Side-chain substitutions in a nanobody against a Tsi6 family immunity protein

The starting design is a 122-residue nanobody modelled against a Tsi6 family immunity protein from Capnocytophaga, or possibly one domain of it. All structures and binding effects here are computed, not measured. Numbering is sequential along each chain, not by an antibody scheme.

Target: MYIPLERNLTRKYFRELLARAIELTEKEIEATPSLLIYKSILNQLYDINKRVVEEGRTFSNEEAHQRYTIGTIAIRYFDGYEGFEYADILTDISYGISKYSNIPES

Starting design: QVQLQESGGGSVQPGGSLTLSCAASGYTDNIIKMGWFRQAPGKENEGVAAILTGIDLTTYADSVKGRFTISRDNAKDTVYLRMNSLKPEDTAIYYCASLTADGTGGYGYDYWGQGTQVTVSS

The nanobody's CDR1 and CDR3 meet the target's helical Arg76, Tyr77 and Phe78. CDR2 spans from Lys27 and Glu28, also helical, to the loop bearing Glu82, Gly83 and Phe84, while framework Phe37 rests on target Tyr81. Substitutions are always in the nanobody, and the starting design is the first lead.

Step 1 combines Gly54Asp and Thr59Ile in CDR2, giving a much weaker predicted binder with no reliable pose. Gly54 lies close to target Glu28, which could repel an aspartate. Thr59 hydrogen-bonds to the backbone of target Glu82 and Gly83, and isoleucine has no hydroxyl to offer there.

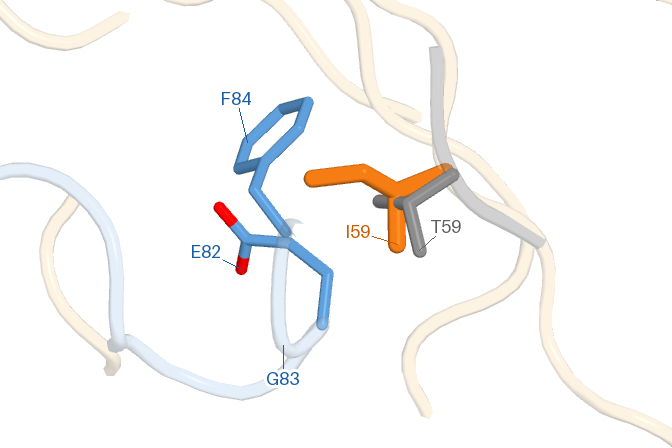
Thr59Ile overlaid on the earlier pose near target Glu82, Gly83 and Phe84, with the old side chain gray, the new one orange and target residues blue. In every panel, a dashed line is a polar contact in that particular model; the text follows the consensus of the predictions, so the two can differ.

Step 2 introduces Leu57Tyr and Thr104Ile, computed to be strongly destabilizing for binding. Leu57 grazes target Leu24, Glu28, Phe84 and Tyr86, and Thr104 grazes Arg76. The variant has no dependable placement, and such light contacts do not explain why.

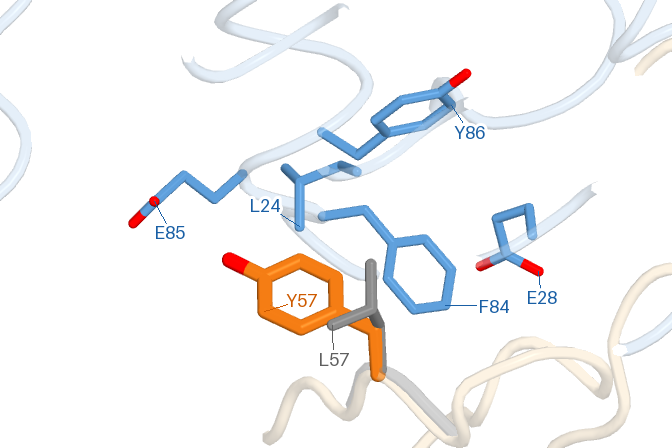
Leu57Tyr near target Leu24, Glu28, Phe84 and Tyr86.

In step 3, Leu57Ala with Gly108Leu likely makes the nanobody neither tighter nor looser. Ala57 only brushes target Phe84, and Leu108 adds CDR3 packing against Gly80. Nanobody Phe37 loses target Tyr81, and Thr59 loses its bond to Gly83. These changes may cancel, and the lead stays.

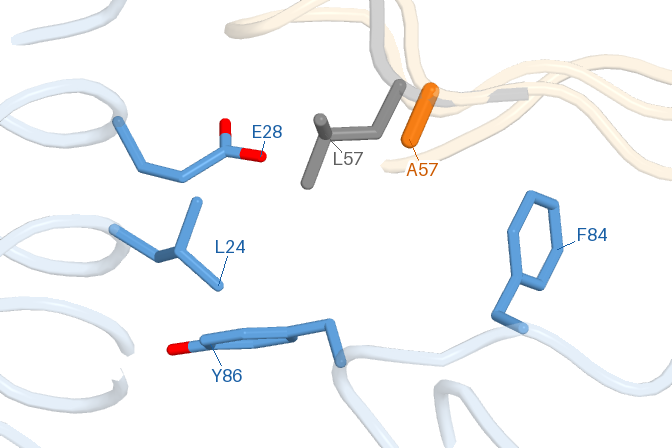
Leu57Ala near target Leu24, Glu28, Phe84 and Tyr86.

Step 4, Gly54Tyr with Leu99Ile, brings a large predicted affinity loss and no trustworthy pose. A ring may not fit where Gly54 skims target Glu28, Ala31 and Thr32. In CDR3, isoleucine's branch near the backbone may also disturb the packing Leu99 makes on target Tyr77.

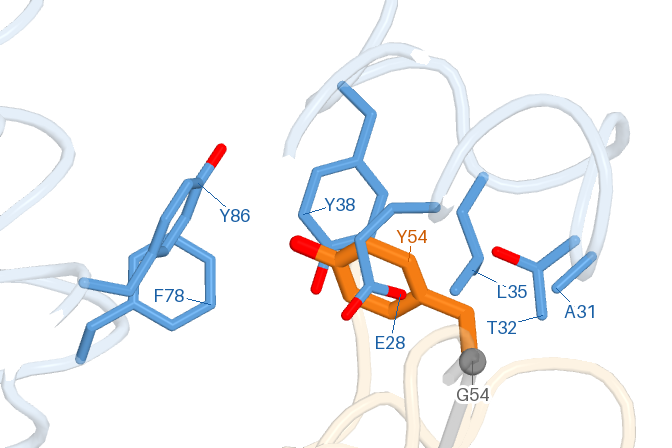
Gly54Tyr overlaid on the earlier pose near target Glu28, Ala31 and Thr32.

Step 5 builds Ile32Tyr and Thr58Tyr into the lead, and the variant is predicted to bind far more weakly. No convincing complex emerges. Ile32 in CDR1 already packs against target Tyr77 and Phe78, so a larger ring may crowd them, whereas Thr58 has only marginal contact with Phe84.

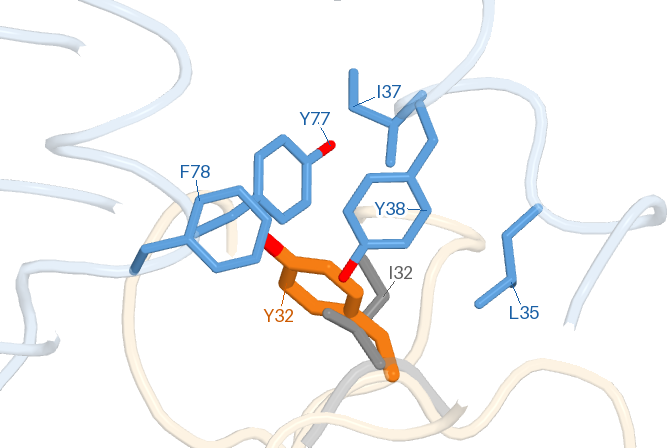
Ile32Tyr overlaid on the earlier pose near target Leu35, Tyr38, Tyr77 and Phe78.

Step 6 pairs Gly54Tyr with Ile55Leu, a change modelled as severely destabilizing for binding, with the pose unresolved. Ile55 lies against target Lys27 and Glu28 and bonds to Glu28 through its backbone. Leucine's different branching could upset that fit, but Tyr54, shared with step 4, could account for the loss alone.

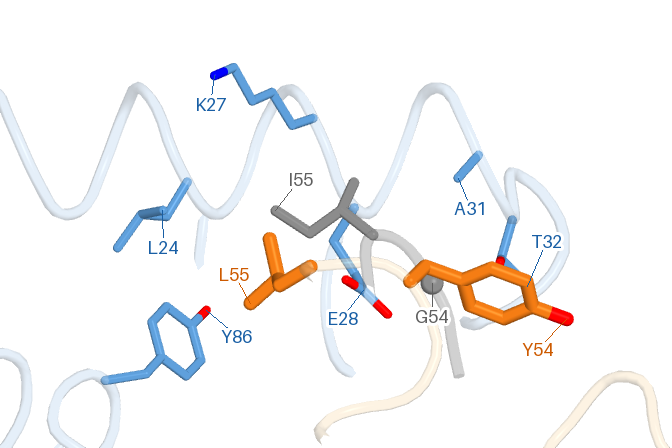
Ile55Leu and Gly54Tyr near target Lys27, Glu28, Ala31 and Thr32.

In step 7, Asn30Phe with Ala101Val likely makes a tighter binder. Asn30 only grazes target Leu35, whereas Phe30 packs against Ser34, and neighbouring nanobody Asp29 gains a backbone hydrogen bond to that serine. Val101 keeps alanine's backbone bond to target Tyr77 and adds nonpolar contact with Ile37 and Tyr77. Either added surface could explain the gain, and this variant becomes the current lead.

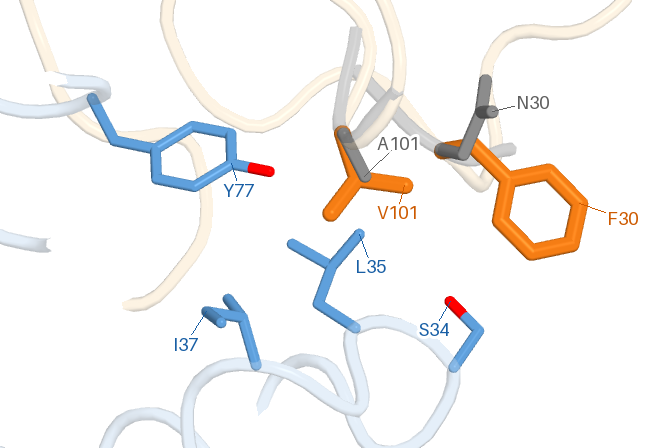
Ala101Val and Asn30Phe near target Ser34, Leu35, Ile37 and Tyr77.

Step 8, Lys33Leu with the reversion Val101Ala, gives a steep predicted drop in affinity and no credible pose. Leucine cannot make the hydrogen bond from Lys33 to the target's Tyr77 backbone, and alanine gives up valine's packing. The starting design docks with Ala101, which casts more suspicion on Lys33Leu.

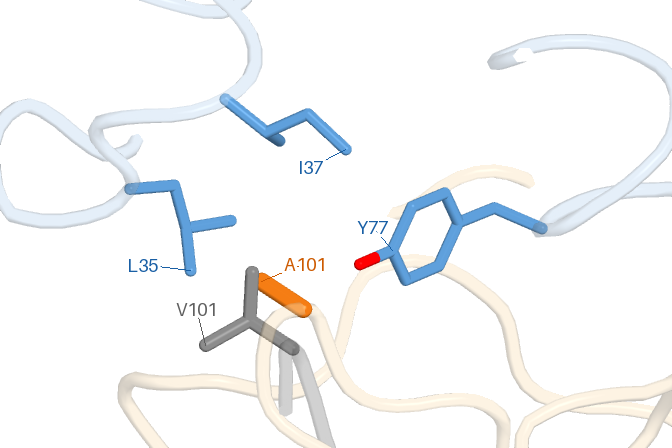
Val101Ala near target Leu35, Ile37 and Tyr77.

Step 9 adds Leu52Val and Ile55Thr to the current lead, yielding a much weaker predicted binder that cannot be placed reliably. Valine may be too short to reach target Phe78 and Phe84 as Leu52 does. Threonine puts a hydroxyl where Ile55 offers hydrocarbon to target Lys27 and Glu28.

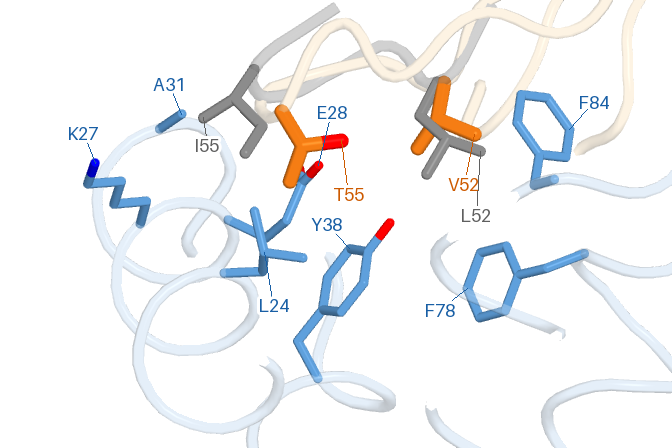
Ile55Thr and Leu52Val overlaid on the earlier pose near target Lys27, Glu28, Phe78 and Phe84.

Step 10 tests Thr53Ser and Leu99Ile, computed to destabilize binding greatly. The pose is again uncertain. Thr53 in CDR2 has only glancing contact with target Thr32 and Leu35, so the recurring Leu99Ile, beside Tyr77, is a plausible but unisolated cause.

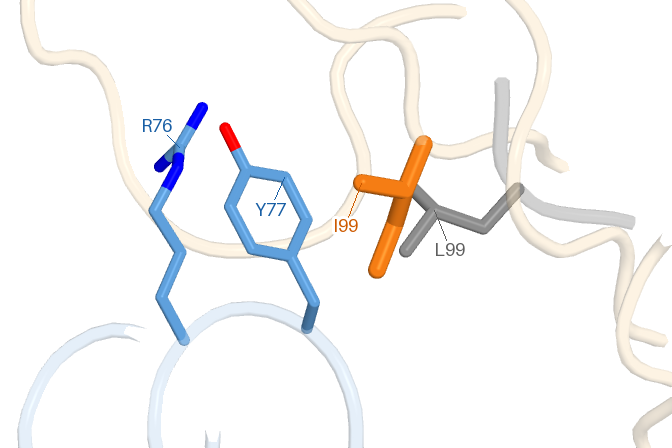
Leu99Ile near target Arg76 and Tyr77.

In step 11, Leu52Ile with Thr58Tyr likely makes a far looser binder, without a well-defined pose. Isoleucine keeps leucine's volume but branches earlier, which may suit target Phe78 and Phe84 poorly. Tyr58, near Phe84, also appears in step 5 and is equally suspect.

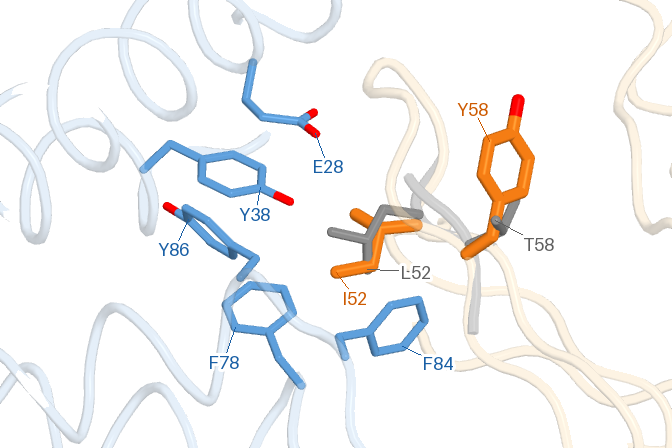
Leu52Ile and Thr58Tyr overlaid on the earlier pose near target Tyr38, Phe78 and Phe84.

Step 12, Ile31Tyr with Thr59Tyr, produces a large predicted affinity loss and no settled complex. Ile31 in CDR1 merely brushes target Leu35. Thr59 fits against the target's Glu82 to Phe84 loop and bonds to the Gly83 backbone, a short-range interaction that tyrosine's distant hydroxyl is unlikely to reproduce.

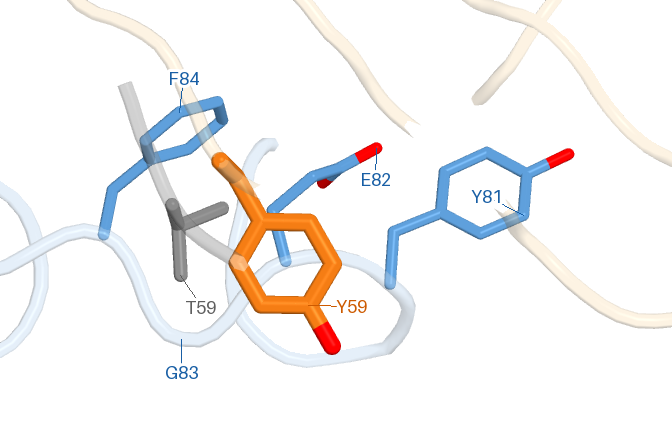
Thr59Tyr near target Glu82, Gly83 and Phe84.

Step 13 makes Leu52Arg and Thr59Met, and the variant is expected to bind much more weakly. No pose is dependable. Arginine would bring a charge against the rings of target Phe78 and Phe84, while methionine removes the hydroxyl facing the Gly83 backbone.

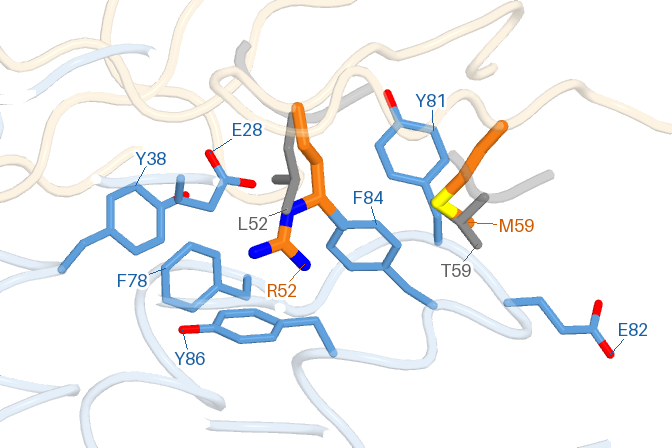
Leu52Arg and Thr59Met near target Phe78, Glu82 and Phe84.

Step 14 joins Thr59Val and Leu99Phe, predicted to be strongly destabilizing for binding. Val59, similar to threonine in shape, still packs on target Glu82 and Phe84 but loses Gly83 and its hydrogen bond. Phe99 still meets target Tyr77, yet nanobody Ile32 loses its packing there and Val101 its backbone bond, suggesting that the larger ring displaces them.

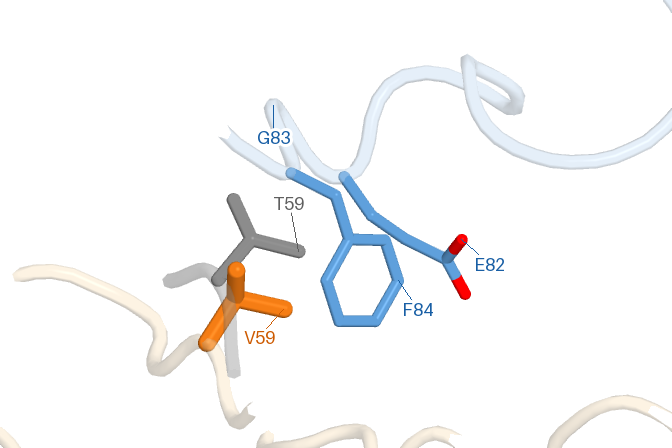
Thr59Val near target Glu82, Gly83 and Phe84.

In step 15, Ile31Thr with Thr104Tyr likely tightens binding. Like their predecessors, Thr31 only grazes target Leu35 and Tyr104 only grazes Arg76. Nanobody Thr59 regains a bond to the target's Glu82 backbone, while Phe30 loses its packing on Ser34 and Phe37 on Tyr81. These contacts do not clearly explain the gain. The variant becomes the current lead.

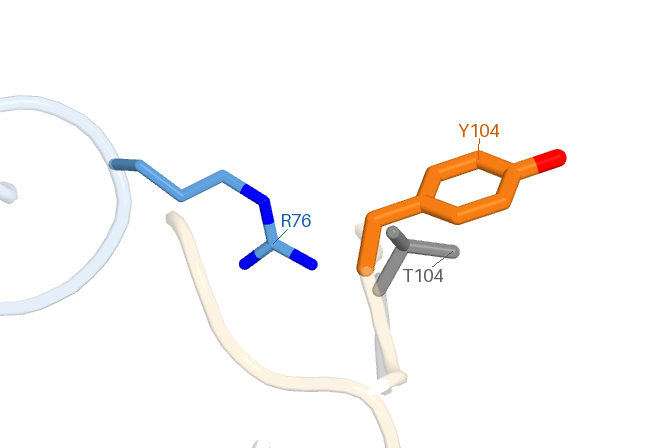
Thr104Tyr near target Arg76.

Step 16, Leu52Met with Ile55Val, gives a predicted affinity gain. Met52 retains target Phe78 and Phe84 and also reaches Glu28, Tyr38 and Tyr86, plausibly because its flexible, unbranched chain threads between the rings. The smaller Val55 gives up packing on Glu28 but keeps Lys27 and the backbone bond to Glu28. Their contributions are not separated, and both are kept.

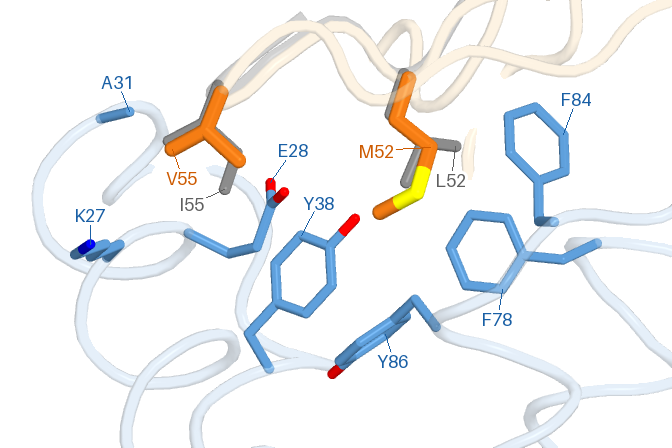
Leu52Met and Ile55Val near target Lys27, Glu28, Tyr38, Phe78, Phe84 and Tyr86.

This variant is the best overall, carrying Asn30Phe, Ile31Thr, Leu52Met, Ile55Val, Ala101Val and Thr104Tyr. It has a confidently modelled interface and is predicted to bind far better than the starting design.

Final design: QVQLQESGGGSVQPGGSLTLSCAASGYTDFTIKMGWFRQAPGKENEGVAAIMTGVDLTTYADSVKGRFTISRDNAKDTVYLRMNSLKPEDTAIYYCASLTVDGYGGYGYDYWGQGTQVTVSS

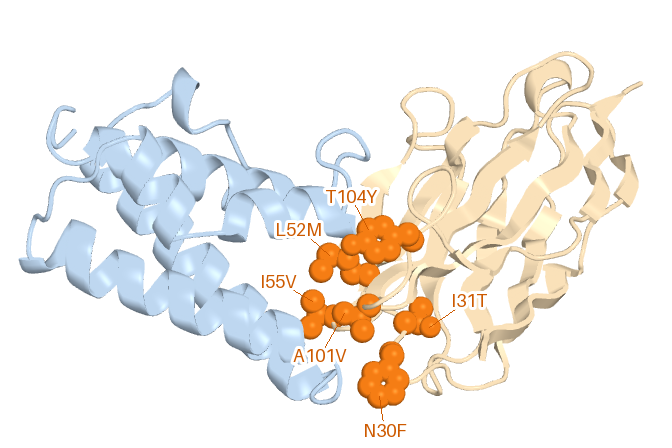
The final complex, with the target pale blue, the nanobody pale orange and side chains that differ from the start as orange spheres.

The predictions favor aliphatic side chains against this target's aromatic surface: flexible Met52 among Tyr38, Phe78, Phe84 and Tyr86, and Ile32, Leu99 and Val101 around Tyr77. Compact Val55 suits the helix at target Lys27. Aromatic residues are accommodated toward the edges, where in the final model Phe30 covers target Ser34 and Leu35, and Tyr104 packs on and hydrogen-bonds to Arg76.

They also favor keeping the polar anchors. Nanobody Thr59 bonds to the target's Glu82 and Gly83 backbone, Lys33 bonds to the Tyr77 backbone and forms a salt bridge with Glu82, and Tyr109 also bonds to Glu82. Backbone bonds from nanobody positions 29, 55, 101 and 103 complete the network.

The predictions disfavor variants that replace Gly54, Thr59, Leu99 or Lys33, put tyrosine at 31, 32, 57 or 58, or put valine, isoleucine or arginine at 52. Because every substitution comes paired with another, the case is firmest where losses recur with different partners, above all at Thr59.